# Substitutions in a minibinder against a Strongyloidea spectrin repeat protein

The binder covered a largely helical surface of a spectrin repeat-containing domain protein from Strongyloidea, where a strip of nonpolar side chains ran between polar and charged ones.

Target sequence: MQRHDEFVHGMRAVEKQVAELCREAERLWTAFPNTREHLEVRKMDMEEQLKDILEGTRRHHERLQHMESLQAYFQEYRELMQWMKAMQATMTSEQLPRDVVGCEALARRHDEYNVEMQGRKSHIDEFTRQGKQMIQAGHVLSQEIGEKVR

Starting minibinder, 67 residues: GKYTDPEAAAFLDRAFSLTLAILVGSDSEEVRDRALRIFRRFVRALENGEDPDEPLDELVEEARRLQ

Co-folded model of the target and the binder:
Amino acid sequence: MQRHDEFVHGMRAVEKQVAELCREAERLWTAFPNTREHLEVRKMDMEEQLKDILEGTRRHHERLQHMESLQAYFQEYRELMQWMKAMQATMTSEQLPRDVVGCEALARRHDEYNVEMQGRKSHIDEFTRQGKQMIQAGHVLSQEIGEKVR
Amino acid sequence: GKYTDPEAAAFLDRAFSLTLAILVGSDSEEVRDRALRIFRRFVRALENGEDPDEPLDELVEEARRLQ
Repeated sequence: MQRHDEFVHGMRAVEKQVAELCREAERLWTAFPNTREHLEVRKMDMEEQLKDILEGTRRHHERLQHMESLQAYFQEYRELMQWMKAMQATMTSEQLPRDVVGCEALARRHDEYNVEMQGRKSHIDEFTRQGKQMIQAGHVLSQEIGEKVR
Repeated sequence: GKYTDPEAAAFLDRAFSLTLAILVGSDSEEVRDRALRIFRRFVRALENGEDPDEPLDELVEEARRLQ
């Protein structure tokens, strides 16, 4: 979030500085009145080019932020999958107890594993839903960028 | 010095393009502000009939530093 706010402030600063550039160039109308037509055409062309550049830069920034979110999501997903694999190995490797106390301890441990697994399953399901939304958002942005590039 | 309108337009096109490249290409607000100060000196030089070569050279140097 802080990176996005800095990007927005940076773009606004550039927009203000370009507007100031245009105002300074317009001062030359008094000294060179025949440049007015050329200046107005150049100004309009530059404003259109700047709009396209800033819009493209904004879209590229959003795409990079989206890619960073996907990378973080897949890293967390890999960690969750590693945890689930380790939990499964732990549960299948436990030795059978020889008495009632050991049976009760094993049952409590398995209940604890099941509770944790159910909690993580809900978390994993939410991650999966978020991942699908991120892929869909990236697909829409890819289409828009592709149309503007070629 | 006196400049014809085509000469002034050529100077303006070059200075404007260099300054815009710096504004779009630089991540530094300080660099962008410096380019604007140089461009103002360019505008003042043309308004006063003075030689704009010094501010133009400074804009070229600033643009080279982007690369």

Two binder helices lay over target Leu21, Leu28 and Met46 and reached the loop residue Phe32. Target Gln17, Glu20, Glu24, Arg27 and Arg42 bordered this strip. All structures and binding outcomes here are computational predictions, and none came from an assay. Each candidate was compared with the baseline, the best design up to that point.

## Arg40→Gln/Val43→Leu

Of the starting design and the Arg40→Gln/Val43→Leu candidate, the better predicted binder was the starting design. Arg40 had formed salt bridges with target Glu20 and Glu24, while Val43 lay against target Glu24, Arg27 and Leu28. The candidate could not be placed reliably, so its contacts offered no explanation, and it was dropped.

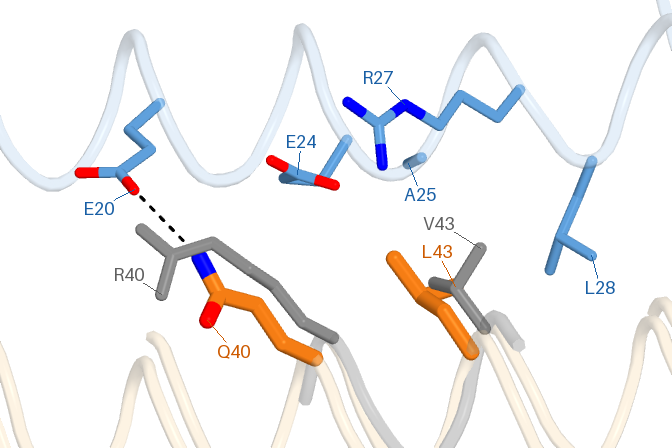
Arg40→Gln/Val43→Leu near target Glu20, Glu24, Arg27 and Leu28, with old side chains gray, new ones orange and target residues blue. Here and below, any dashes link polar atoms that lie close in one sampled model; the text follows the consensus of the predictions, so the two can differ.

## Phe16→Ile

Phe16→Ile raised predicted binding and became the baseline. In helix 1, the phenylalanine had touched target Leu21, Cys22, Ala25 and Met46. Isoleucine kept Met46 and added target Arg42, while binder Val24 gained target Ile53. The smaller, branched side chain may have let the helix settle more favorably.

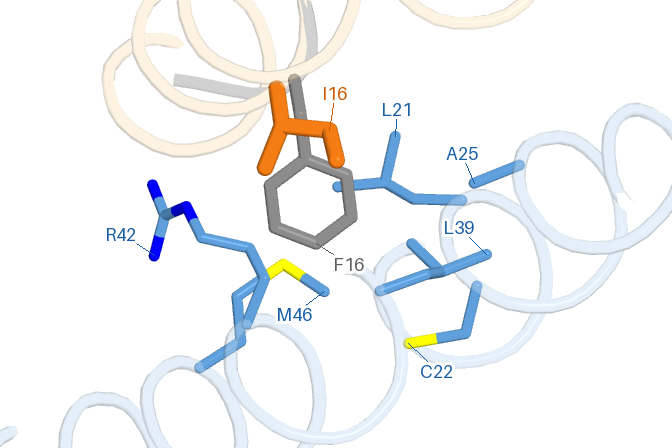
Phe16→Ile among target Leu21, Ala25, Arg42 and Met46.

## Asp5→Arg

Modelled affinity fell sharply following Asp5→Arg, and the baseline stood. Aspartate had hydrogen-bonded to target Asn34, including its backbone, and touched Phe32 and Thr35. Arginine found no stable partner, and binder Ala8 lost target Phe32, suggesting that the start of helix 1 had loosened.

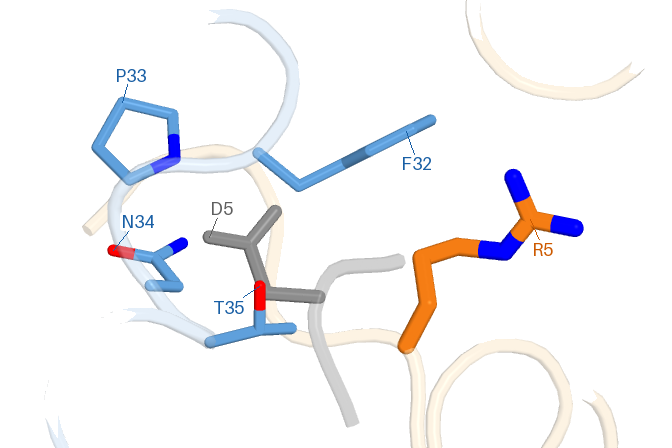
Asp5→Arg beside target Phe32, Asn34 and Thr35.

## Ala9→Ser/Phe39→Leu

With Ala9→Ser/Phe39→Leu in place, the candidate was predicted to bind far worse and was discarded. Serine met target His38, which alanine had only grazed, but leucine kept only Glu24 of the ring's target partners, losing Leu21 and Ala25. Despite gains elsewhere, binder Tyr3 and Asp5 also left target Phe32. Reduced nonpolar coverage was a possible cause, though neither substitution was tested alone.

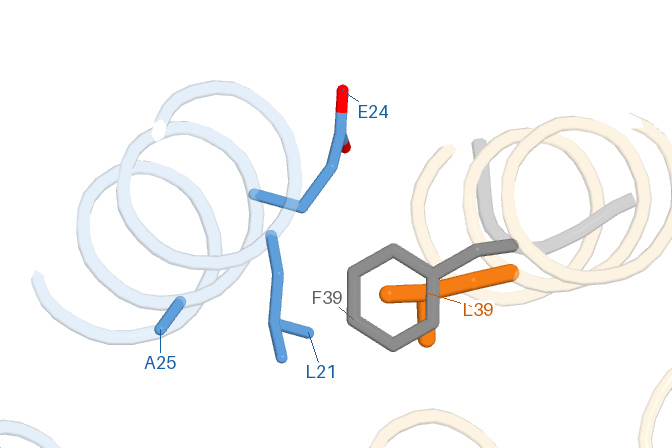
Phe39→Leu facing target Leu21, Glu24 and Ala25.

## Leu20→Ile/Glu29→Lys

Between the baseline and Leu20→Ile/Glu29→Lys, the prediction favored the baseline. Isoleucine added target Val18 and Leu21 to leucine's contact with Met46, while lysine lost the glutamate's marginal contacts. Binder Leu23, Val24 and Leu36 lost target Leu21, Ile53 and Glu20, respectively, so the local gain may have cost packing nearby.

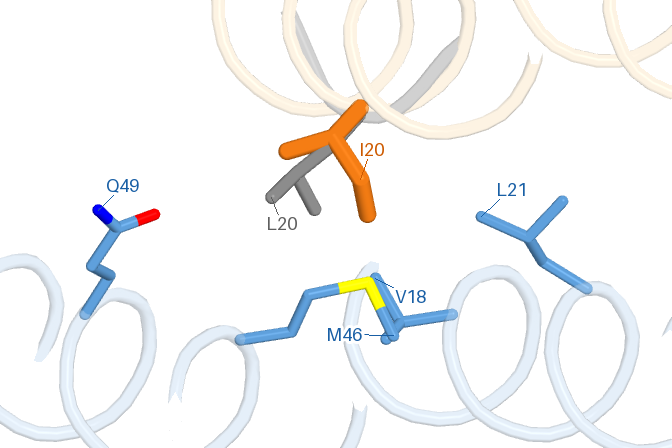
Leu20→Ile near target Val18, Leu21 and Met46.

## Arg40→Thr

Arg40→Thr left computed binding about level and was not adopted. Threonine still touched target Glu24 from helix 2, but the salt bridges to Glu20 and Glu24 disappeared. They apparently contributed little net benefit, as is common for charge pairs exposed to water.

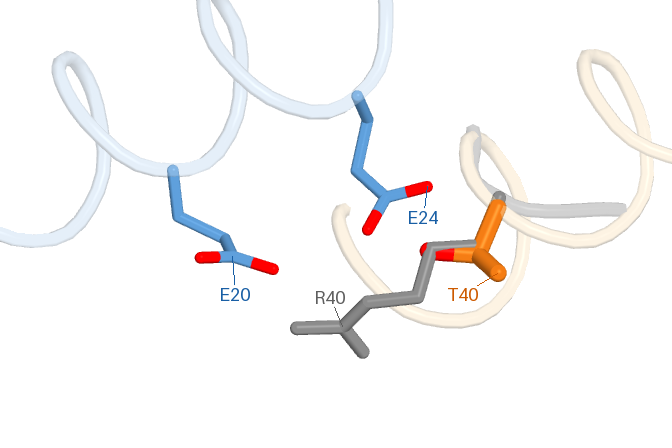
Arg40→Thr opposite target Glu20 and Glu24.

## Ala9→Leu/Leu12→Met

Predicted affinity increased following Ala9→Leu/Leu12→Met, and both were carried forward. Leu9 rested on target Thr35, His38 and Leu39, a patch alanine had scarcely reached. Met12 retained target Leu28 and exchanged Leu39 for Phe32 and Thr35. The longer nonpolar side chains probably filled this region better together, outweighing contacts lost elsewhere.

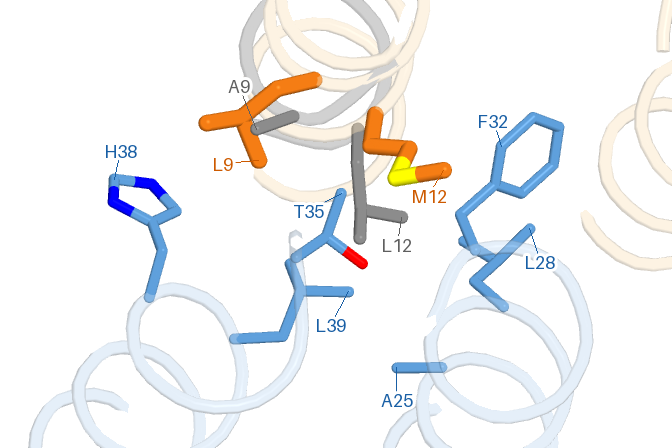
Ala9→Leu/Leu12→Met among target Leu28, Phe32, Thr35, His38 and Leu39.

## Val43→Ala/Leu46→Glu

Carrying Val43→Ala/Leu46→Glu, the candidate was expected to bind worse and was set aside. Alanine gave up valine's packing against target Glu24, Arg27 and Leu28, only brushing the last. Glu46 kept target Phe32 but lost Leu28. Uncovering that leucine and placing a charge beside an aromatic ring could each have hurt.

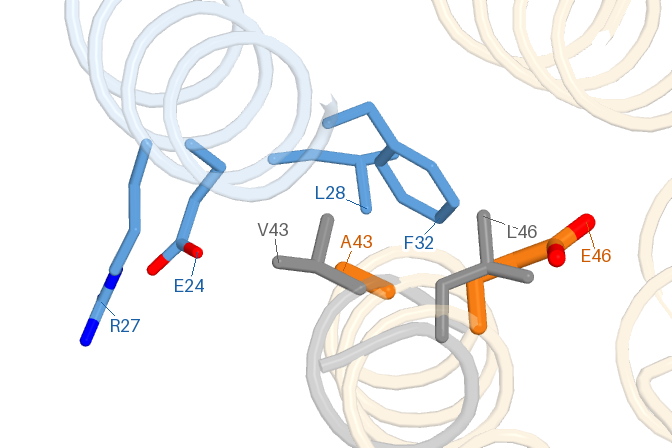
Val43→Ala/Leu46→Glu near target Glu24, Arg27, Leu28 and Phe32.

## Asp5→Glu

Of the baseline and the Asp5→Glu candidate, neither was clearly the better predicted binder, so aspartate stayed. Glutamate lost target Thr35 but preserved the negative charge and a hydrogen bond to target Asn34, which seemed sufficient.

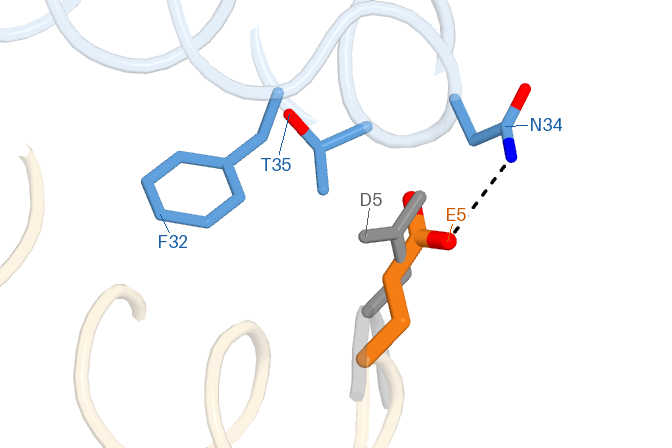
Asp5→Glu beside target Phe32, Asn34 and Thr35.

## Arg32→Leu

Arg32→Leu lowered modelled binding greatly and was rejected. From helix 2, arginine had lain against target Val14 and Gln17 and hydrogen-bonded to the latter. Leucine merely touched Gln17, suggesting that the site needed arginine's reach, its hydrogen-bond donors or both.

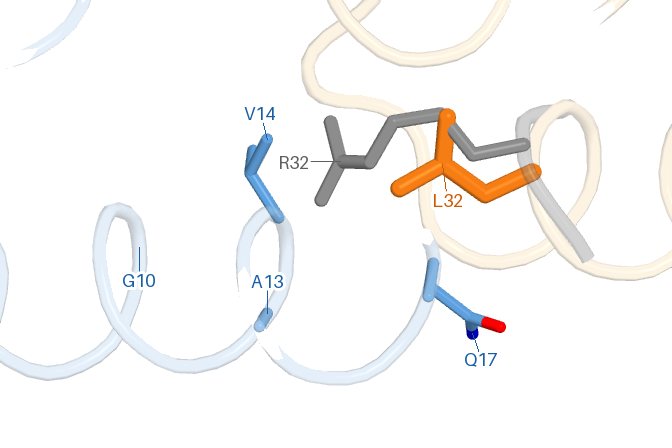
Arg32→Leu facing target Val14 and Gln17.

## Ile16→Phe

Computed affinity decreased steeply following the reversion Ile16→Phe, so isoleucine remained. The ring kept target Arg42 and Met46 and added Leu21 and Ala25. However, binder Leu20 lost target Leu21, and binder Arg44 lost its salt bridge to target Glu24. The extra bulk probably disturbed the wider fit.

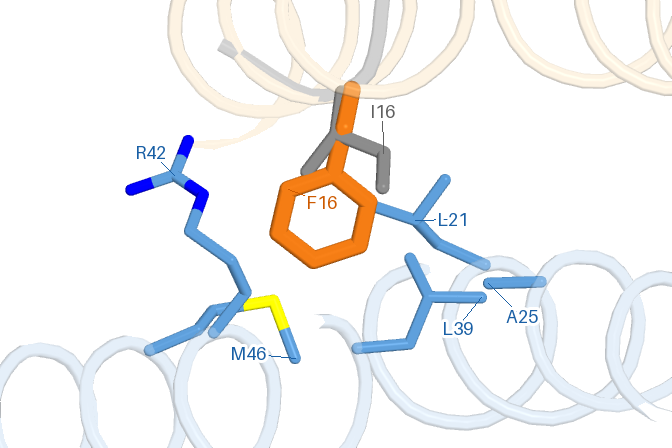
Ile16→Phe among target Leu21, Ala25, Arg42 and Met46.

## Leu23→Thr/Arg32→Gln

With Leu23→Thr/Arg32→Gln in place, predicted binding was weaker, and the baseline held. Both new residues touched only target Gln17. Position 23 lost target Val18 and Leu21, while position 32 lost Val14 and the hydrogen bond to Gln17. The shorter side chains presumably left this nonpolar patch less covered.

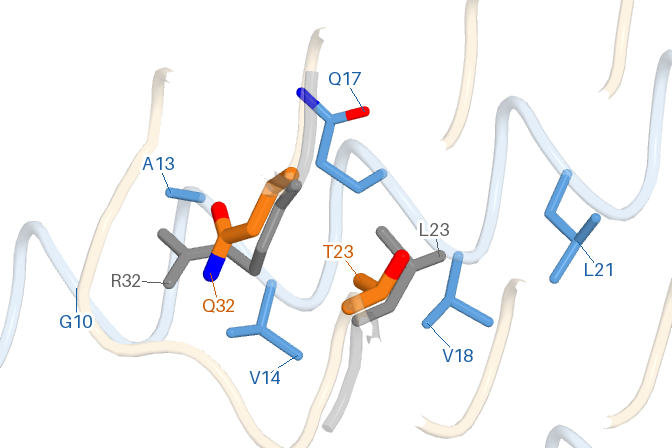
Leu23→Thr/Arg32→Gln near target Val14, Gln17, Val18 and Leu21.

## Glu29→Lys/Glu47→Phe

Between the baseline and Glu29→Lys/Glu47→Phe, the prediction favored neither, and the pair was not kept. Position 29 remained peripheral. Phe47 replaced a salt bridge to target Arg27 with packing against Arg27, Leu28, Ala31 and Phe32, while binder Val43 and Arg44 lost interactions with target Glu24. Gains and losses may have cancelled.

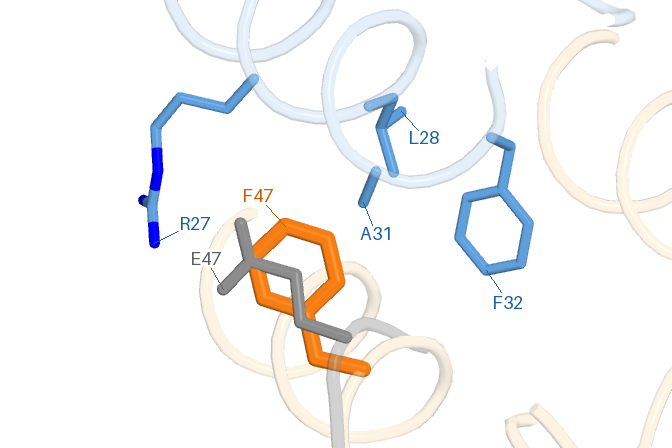
Glu47→Phe beside target Arg27, Leu28, Ala31 and Phe32.

## Asp13→Met/Arg32→Glu

Asp13→Met/Arg32→Glu put predicted binding far below the baseline and was discarded. Asp13 had hydrogen-bonded to target His38, and Arg32 to target Gln17. No dependable model of the new complex emerged, so the cause was uncertain, although the result agreed with the other replacements of Arg32.

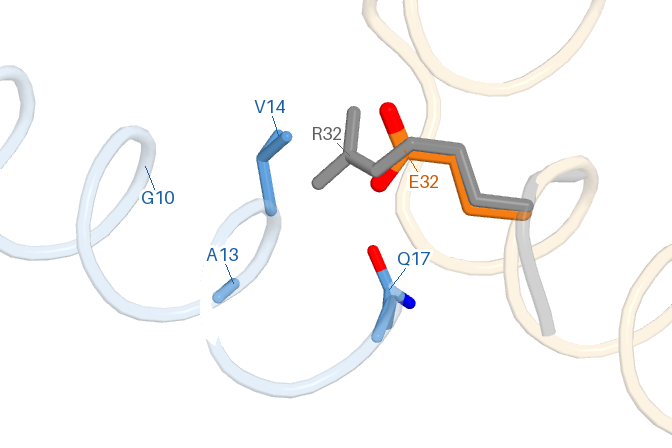
Arg32→Glu, laid onto the earlier design's pose, near target Val14 and Gln17.

## Leu9→Asn/Arg40→Ile

Expected affinity dropped sharply following Leu9→Asn/Arg40→Ile, and neither was retained. Asparagine kept target Thr35 and His38 but lost Leu39, and isoleucine lost the salt bridge to target Glu20. Because position 40 had earlier tolerated threonine, the polar residue at 9 was a plausible cause, but its effect was not isolated.

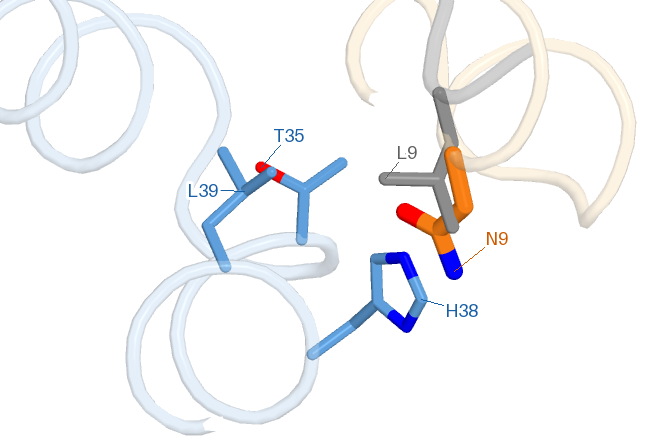
Leu9→Asn facing target Thr35, His38 and Leu39.

## Asp5→Arg/Ala8→Leu

With Asp5→Arg/Ala8→Leu in place, the candidate was predicted to bind better and became the baseline. Leu8 kept target Phe32 and added Thr35, while Arg5 gave up Thr35 and hydrogen-bonded to the backbone of target Asn34. Asp5→Arg alone had been strongly unfavorable on an earlier baseline. Packing by binder Leu8, Leu9 and Met12 may now have steadied the helix, but the separate contributions were unresolved.

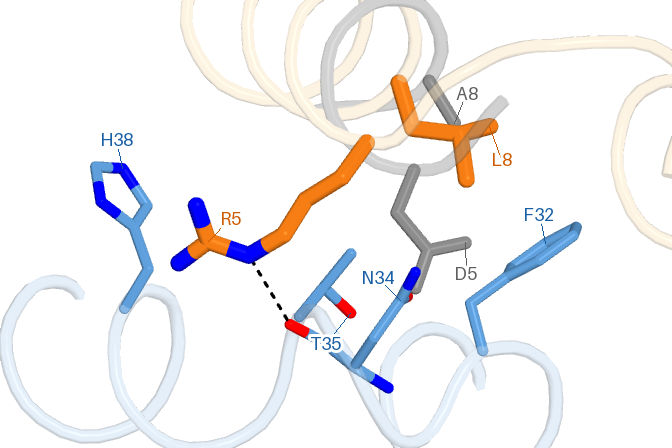
Asp5→Arg/Ala8→Leu beside target Phe32, Asn34 and Thr35.

## Asp5→Arg/Ala8→Leu/Ala9→Leu/Leu12→Met/Phe16→Ile

The best design overall combined these five substitutions, all in helix 1. Its interface was modelled with confidence, and its predicted binding was far better than that of the starting design.

Final sequence: GKYTRPELLAFMDRAISLTLAILVGSDSEEVRDRALRIFRRFVRALENGEDPDEPLDELVEEARRLQ

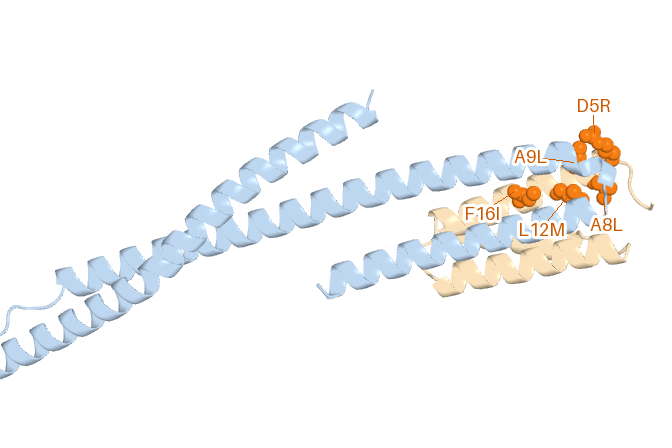
The final complex, with the target pale blue, the binder pale orange and side chains that differ from the start as orange spheres.

In helix 1, the predictions favored sizeable nonpolar side chains at binder positions 8, 9 and 12, covering target Leu28, Phe32, Thr35, His38 and Leu39. At position 16, against target Arg42 and Met46, isoleucine was preferred to phenylalanine in both directions of exchange. Position 5 accepted either charge in designs that kept a hydrogen bond to target Asn34.

In helix 2, they favored keeping binder Arg32 against target Val14 and Gln17. Paired substitutions gave less direct support for binder Leu20, Leu23, Phe39, Val43 and Leu46 along the nonpolar strip. Binder positions 29, 40 and 47 tolerated some changes without benefit.

The predictions argued against replacing Arg32, putting phenylalanine at 16, or making the residues over the strip smaller or more polar, position 16 aside. Added contacts at one position were no guarantee of improvement when other residues lost theirs.